The binder covers a patch of a bacterial MmcQ-like protein formed by an early helix, the loop and strand that follow it, and the helices and tail at the C-terminus. The binder is an antibody Fv, numbered sequentially along each chain. All structures and outcomes here are computed, with no binding measurements behind them.

Target sequence: MDFQQLRRYCLAKPGAIEDFPFGDDTHVIKVGGKMFALLTEKEQIPHISLKGEPEFSELLRAQYDAVKPGYHLNKRHWNTAEMDGSLPEEEVKGWIDLSYQLVVKGLKKAVRDELLM

Starting design: VH: EVQLVESGGGLVQPGGSLRLSCAASGFTLSDYWMHWVRQAPGKGLEWVASIHSDADVTYYADSVKGRFTISADTSKNTAYLQMNSLRAEDTAVYYCARTSTPVGTPRVSGRLYWGQGTLVTVSS VL: DIQMTQSPSSLSASVGDRVTITCRASQSILTYPAWYQQKPGKAPKLLIYSATRLESGVPSRFSGSRSGTDFTLTISSLQPEDFATYYCQQTDLVTMWLTFGQGTKVEIK

Computed backbone of the complex, before any changes:
Amino acid sequence: MDFQQLRRYCLAKPGAIEDFPFGDDTHVIKVGGKMFALLTEKEQIPHISLKGEPEFSELLRAQYDAVKPGYHLNKRHWNTAEMDGSLPEEEVKGWIDLSYQLVVKGLKKAVRDELLM
Amino acid sequence: EVQLVESGGGLVQPGGSLRLSCAASGFTLSDYWMHWVRQAPGKGLEWVASIHSDADVTYYADSVKGRFTISADTSKNTAYLQMNSLRAEDTAVYYCARTSTPVGTPRVSGRLYWGQGTLVTVSS
Amino acid sequence: DIQMTQSPSSLSASVGDRVTITCRASQSILTYPAWYQQKPGKAPKLLIYSATRLESGVPSRFSGSRSGTDFTLTISSLQPEDFATYYCQQTDLVTMWLTFGQGTKVEIK
């Protein structure tokens, strides 16, 4: 997947919005005011940072060289995937889905109620 | 102003094919999740497929996976359901539906806007 | 997969009766259901969204409530035009899969 394909996949998640709190080159994708994906591109290689359960995040890092602990993020919950061609696209989409689900499940009730209005 | 108009239904023999169309007006189709939902005579509502054409994402119910294809032509603002290898149990009114909120807004209502449906009859 | 179980599957009632239809999710859900009314030969019509919110133009005798995984549609005083089939519907936020209850047919006694 190229950068725009990843970005559009993330933004297709219901209630997802894009923000640039760290400058124009860093795309933060939020739901209910909380980040579930962070996208950057370095030398035309996309990087996506996603939330996961700590044990699953460790499994992915052990399984794929292109998956590293999240840069500037809680390393127990966040991985960064380098889209260098080595990662299966359908698995990456699944990781985005899991990150989105975890963030929505963690929203405070008032925030989730506002999202669902 | 928002309208969804289904067409392409008719009588077809088992094993045959049909393509349904959902012509959208009053909104840009690629900004929304679009769905096909069917209802067999005297039965309840059954989800068939979903598409977000901008993200190139599709989902299918198990009962139609491999036989049906949902697609969109953004230049015509129209969604499609290509139905192949039709069976008698595919006989239903097919509704096109759109989510109430576009992608890129910070709200999700879960409600749908419906077309009026098109009848597909699969019979010898 | 989340299942939405409606009860009852049918009921008979008289004009003026209070009618209650329940929809139960098989597990905790991230969204709140919508409720639809459907008359023969017509597309479903939205009544309630986000479990409790009344759609514009829908009479105030319709209301929705929730308690845990139980969602309820109430018609406070049944009118002749309310004889129809009612469906609850939930949307999976991750996959956009739609799940419908099996329907509740409200018939005149």

In the starting design, the heavy chain meets the target between Arg8 and Ile17 and at Leu115. The light chain covers target Lys13 and Pro14, the helix from Asp97 to Lys105, and the tail. Each mutant is compared with its parent, the best design so far.

## Light-chain Trp97 to Ile

Light-chain Trp97, in CDR-L3 and without steady target contact, becomes Ile. The predicted grip tightens, and this mutant becomes the parent. Ile makes no steady contact either, while packing against target Arg8 passes from heavy-chain Ala55 to Asp54. The benefit may be indirect, through how the loops settle.

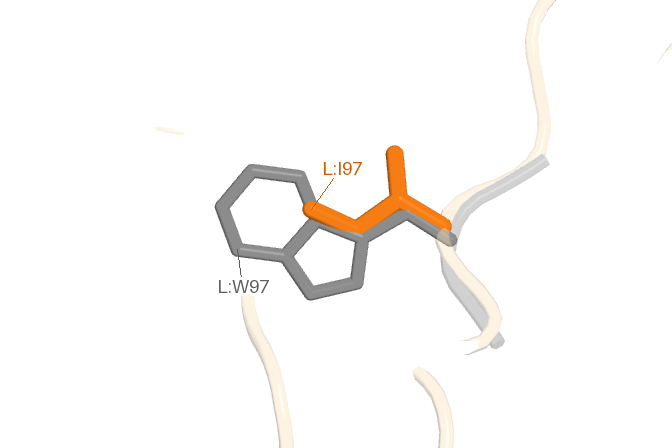
Light-chain Trp97 to Ile, with the old side chain gray and the new one orange; target residues, blue in close-ups, are too distant to be drawn. Throughout, dashed lines are the polar contacts of just the one model drawn; the text counts only contacts that most of the models share.

## Heavy-chain Val108 to Ile

Heavy-chain Val108 in CDR-H3 rests on target Pro14 and shares a backbone hydrogen bond with Leu115. With Ile here, the mutant is predicted to bind about as strongly as the parent, which stays. Ile keeps these interactions and also lies against target Gly15, Leu115 and Leu116, so the extra carbon seems to fit without adding much.

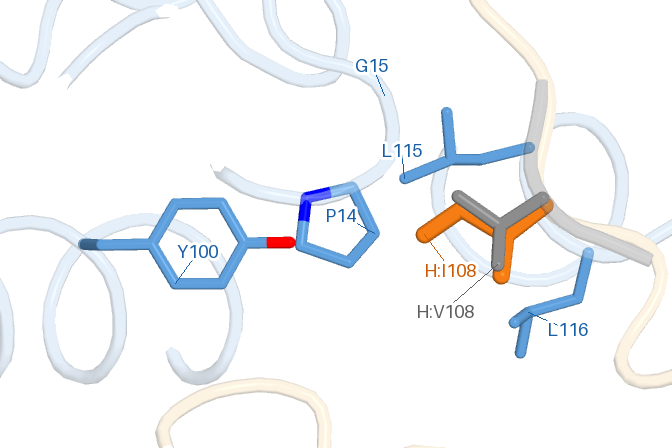
Heavy-chain Val108 to Ile, with target Pro14, Gly15, Tyr100, Leu115 and Leu116.

## Heavy-chain Gly104 to Ala

Heavy-chain Gly104 in CDR-H3 grazes target Ala16 and Ile17. Under mutation to Ala, the modelled interface becomes weaker, and the change is dropped. Ala brushes the same residues plus target Leu11. Light-chain Leu93 gains target Tyr100 and Val104, while light-chain Val94 loses target Gln101. The loop may need glycine's backbone freedom.

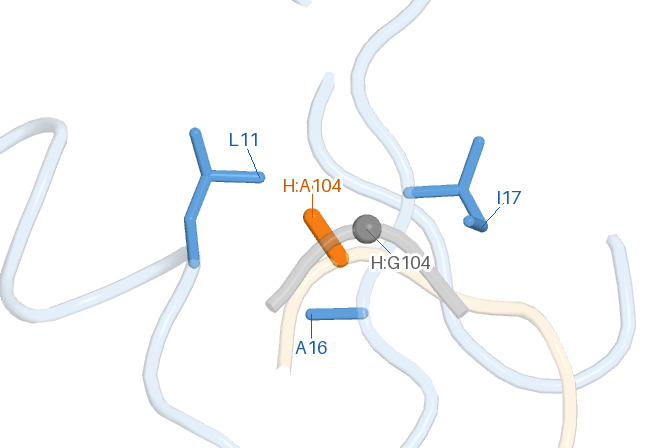
Heavy-chain Gly104 to Ala, with target Leu11, Ala16 and Ile17.

## Light-chain Arg53 to Met

Light-chain Arg53 in CDR-L2, which just reaches target Met117, becomes Met. The mutant is expected to associate about as readily as the parent and is not kept. The new side chain has no steady contact, suggesting that the original touch contributes little in this parent.

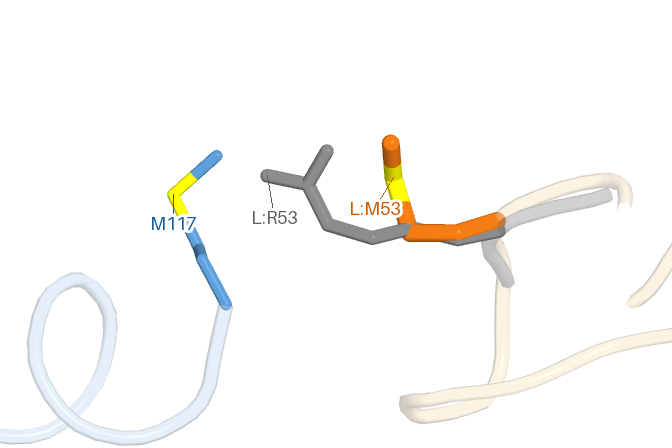
Light-chain Arg53 to Met, with target Met117.

## Heavy-chain Ala55 to Gly

Heavy-chain Ala55 in CDR-H2, lightly touching target Arg8, Tyr9 and Ala12, becomes Gly. The predicted grip loosens, so Ala stays. Gly keeps those light contacts. Heavy-chain Tyr59 gains hydrogen bonds to target Lys13 and Asp97, but light-chain Tyr32 comes off target Leu116. Removing the methyl group may leave the loop too flexible.

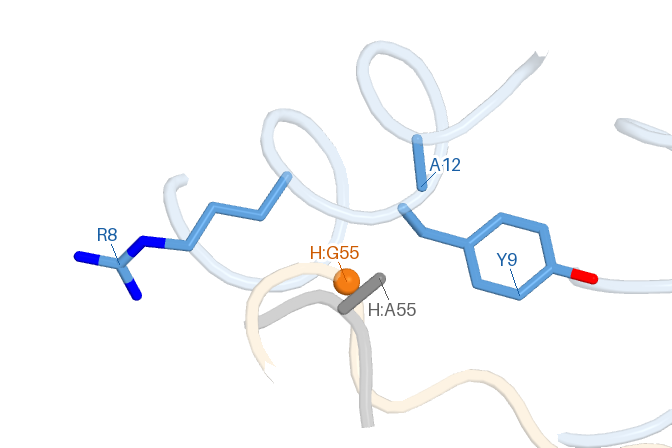
Heavy-chain Ala55 to Gly, with target Arg8, Tyr9 and Ala12.

## Heavy-chain Ser109 to Asn

Heavy-chain Ser109 in CDR-H3 skims target Leu116 and Met117. With Asn in its place, computed binding is about as strong as before, and the parent stands. Asn skims the same residues, so this edge position appears to accept either small polar side chain.

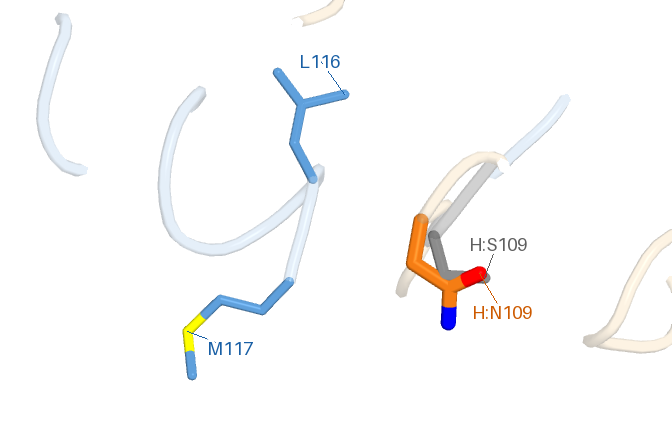
Heavy-chain Ser109 to Asn, with target Leu116 and Met117.

## Heavy-chain Gly104 to Ser and Val108 to Thr

Heavy-chain Gly104, beside target Ala16 and Ile17, becomes Ser, and heavy-chain Val108, which engages target Pro14 and Leu115, becomes Thr. The predicted interface becomes far weaker, and both mutations are dropped. The binder cannot be placed reliably, so its contacts are unknown. Ser may restrict the loop, and Thr puts a hydroxyl in a nonpolar site, but their effects cannot be separated.

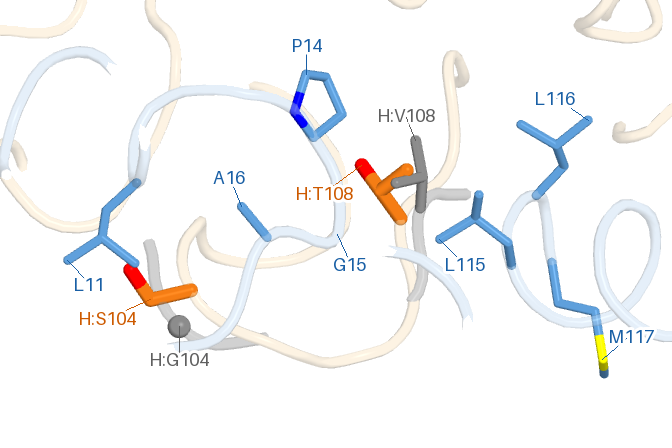
Heavy-chain Gly104 to Ser and Val108 to Thr, with target Leu11, Pro14, Gly15, Ala16, Leu115, Leu116 and Met117.

## Heavy-chain Val108 to Ile and light-chain Tyr32 to Ala

Ile again replaces heavy-chain Val108 over target Pro14. Ala replaces light-chain Tyr32 in CDR-L1, which hydrogen-bonds to target Asp113 and leans on Leu116. The mutant is expected to associate less readily than the parent and is set aside. Ile keeps the backbone bond and touches target Pro14, Leu115 and Leu116, while Ala has no steady contact. Since Ile alone is neutral, losing the tyrosine is the likely cost.

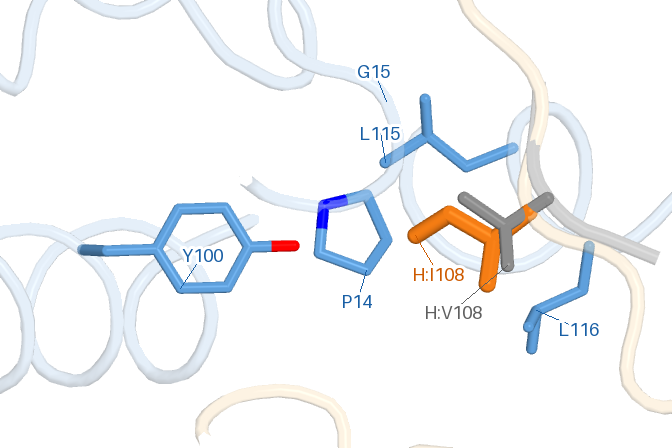
Heavy-chain Val108 to Ile, with target Pro14, Gly15, Tyr100, Leu115 and Leu116.

## Heavy-chain Val57 to Asp

Heavy-chain Val57 in CDR-H2, seated against target Tyr9, becomes Asp. The modelled grip loosens greatly, and Val stays. Asp still meets target Tyr9 and forms a salt bridge with Lys13, while light-chain Tyr32 loses target Leu116. Stripping water from a carboxylate beside an aromatic ring probably costs more than the salt bridge returns.

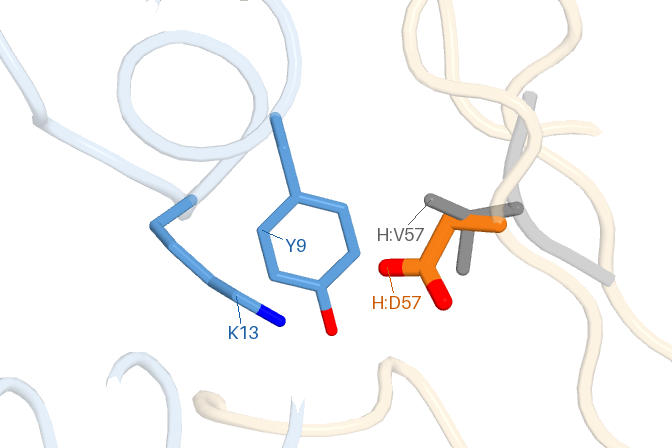
Heavy-chain Val57 to Asp, with target Tyr9 and Lys13.

## Heavy-chain Ser53 to Thr and Thr58 to Ala

In CDR-H2, heavy-chain Ser53 becomes Thr and Thr58 becomes Ala; neither original residue steadily touches the target. This mutant is predicted to bind more strongly and becomes the parent. The new residues also lack steady contacts, but heavy-chain Ala55 settles on target Tyr9, and light-chain Leu93 on target Tyr100. A shift in loop shape is plausible, though neither mutation can be credited alone.

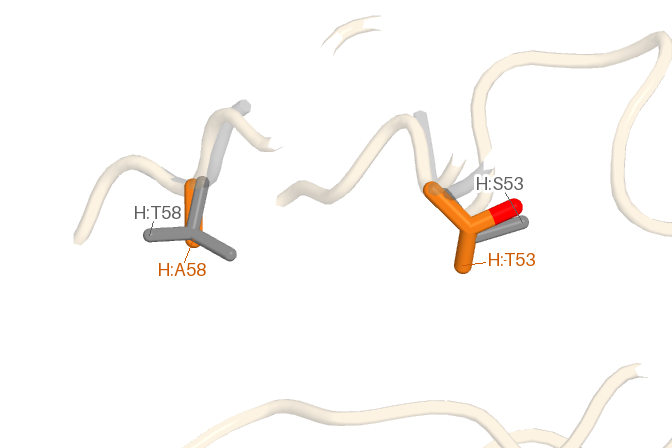
Heavy-chain Ser53 to Thr and Thr58 to Ala, with no target residue near enough to draw.

## Light-chain Val94 to Phe

Light-chain Val94 in CDR-L3 nestles against target Asp97, Tyr100 and Gln101, and its backbone hydrogen-bonds to target Lys13. Under mutation to Phe, the computed interface becomes weaker, so Val stays. Phe keeps target Tyr100 and Gln101 and reaches Val104 and Lys105, but gives up Lys13 and Asp97. Light-chain Leu30 and Leu93 lose target Lys105 and Tyr100, respectively. The ring probably crowds out its neighbours.

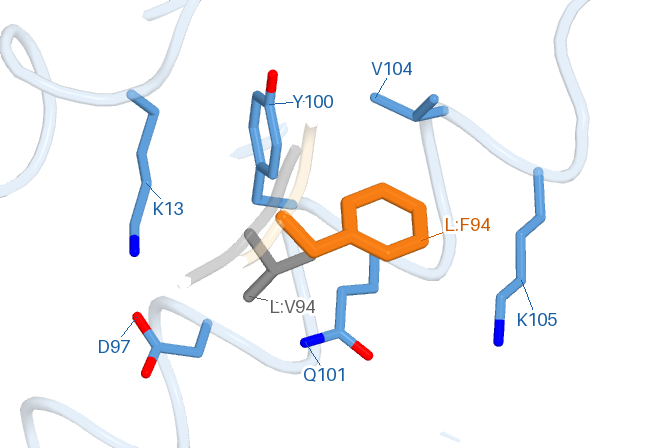
Light-chain Val94 to Phe, with target Lys13, Asp97, Tyr100, Gln101, Val104 and Lys105.

## Heavy-chain Gly110 to Leu

Heavy-chain Gly110, in CDR-H3 and without steady target contact, becomes Leu. The mutant is expected to associate more readily and takes over as parent. Leu has no steady contact itself, but heavy-chain Val103 gains target Leu11, and heavy-chain Val108 gains target Leu116. Leu may brace the loop in a shape that suits the target.

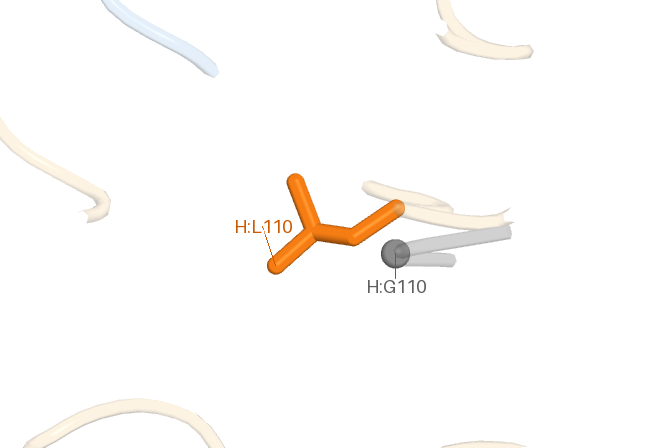
Heavy-chain Gly110 to Leu, with no target residue near enough to draw.

## Heavy-chain Asp31 to Thr and Thr99 to Met

Heavy-chain Asp31 in CDR-H1 becomes Thr, and heavy-chain Thr99 in CDR-H3 becomes Met; neither starts with a steady target contact. The predicted grip stays about as it is, and the parent is retained. The new residues also stay off the target, which may explain the indifference.

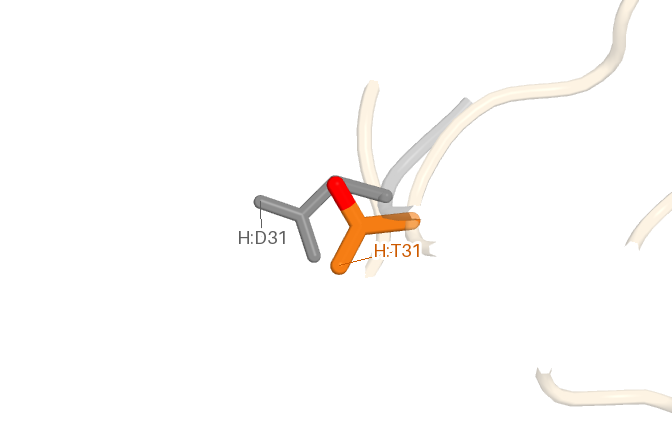
Heavy-chain Asp31 to Thr, with no target residue near enough to draw.

## Heavy-chain Thr99 to Met and light-chain Thr31 to Ser

Heavy-chain Thr99, off the interface, again becomes Met, while light-chain Thr31 in CDR-L1, resting on target Leu116, becomes Ser. Computed binding is about as strong as the parent's, and neither mutation is kept. Met makes no steady contact, Ser only grazes target Leu116, and light-chain Leu93 loses target Val104. These losses appear tolerable in this combination.

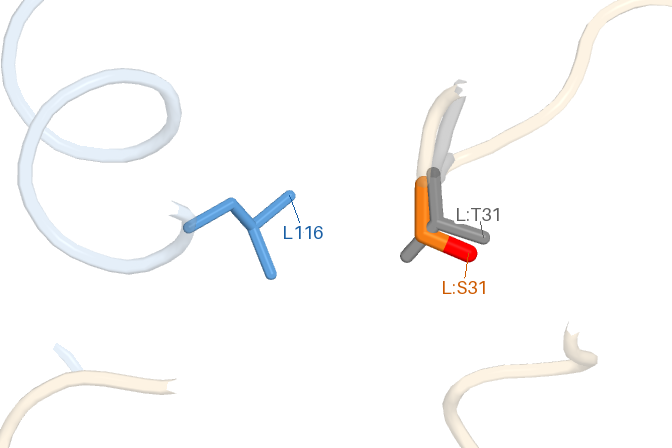
Light-chain Thr31 to Ser, with target Leu116.

## Heavy-chain Ala55 to Gln

Heavy-chain Ala55 now lies against target Tyr9. Under mutation to Gln, the modelled interface becomes far weaker, and Ala stays. Gln lies on target Arg8 and Ala12 instead. Heavy-chain His52 loses target Ala12, and heavy-chain Asp54 loses its packing and backbone hydrogen bond with target Arg8. The longer side chain seems to displace its neighbours.

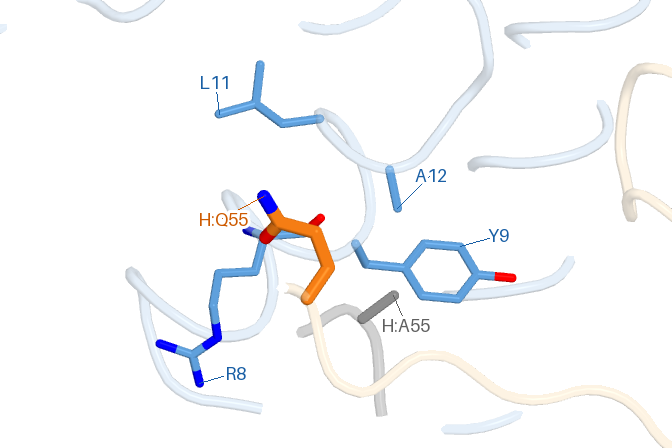
Heavy-chain Ala55 to Gln, with target Arg8, Tyr9, Leu11 and Ala12.

## The resulting design

The best design carries light-chain Trp97 to Ile and heavy-chain Ser53 to Thr, Thr58 to Ala and Gly110 to Leu. It is predicted to bind far better than the start, with a confidently modelled interface.

Final sequence: VH: EVQLVESGGGLVQPGGSLRLSCAASGFTLSDYWMHWVRQAPGKGLEWVASIHTDADVAYYADSVKGRFTISADTSKNTAYLQMNSLRAEDTAVYYCARTSTPVGTPRVSLRLYWGQGTLVTVSS VL: DIQMTQSPSSLSASVGDRVTITCRASQSILTYPAWYQQKPGKAPKLLIYSATRLESGVPSRFSGSRSGTDFTLTISSLQPEDFATYYCQQTDLVTMILTFGQGTKVEIK

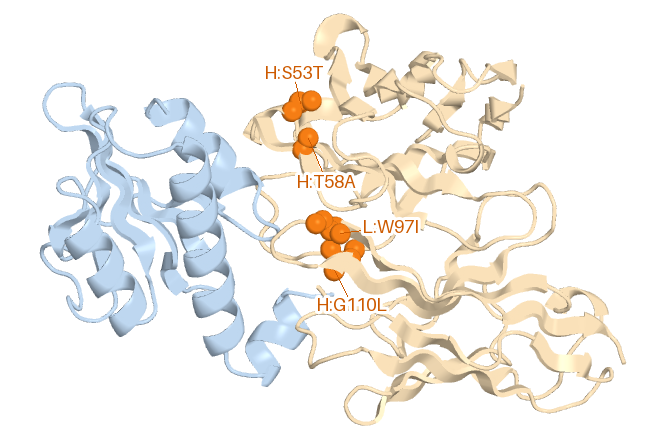
The whole final complex, with the target pale blue, the binder pale orange and side chains that differ from the start as orange spheres.

## What this target wants

The predictions favor compact nonpolar side chains supported by backbone hydrogen bonds. On the target's early helix, heavy-chain Trp33 and His52 hold target Ala12, and heavy-chain Asp54 holds target Arg8. Against target Tyr9, heavy-chain position 55 prefers Ala to Gly or Gln, and position 57 prefers Val to Asp.

In CDR-H3, heavy-chain Val103 and Pro106 cover target Leu11, Ala12 and Ile17, with Gly favored at position 104. Heavy-chain position 108 suits Val or Ile, covering target Pro14 and bonding to the tail's backbone. Heavy-chain Arg107 forms a salt bridge with target Glu114.

Light-chain Leu30, Leu93, Val94 and Met96 cover target Pro14 and the helix around Tyr100, with Val favored over Phe at light-chain position 94. Light-chain Tyr32 seems worth keeping, although it has no steady contact in the final model.

The predictions argue against much added bulk at snug positions, or a charge against target Tyr9, even when new contacts appear. Every predicted gain comes from loop positions without steady target contact, which favors preserving the contact residues and varying those that support them.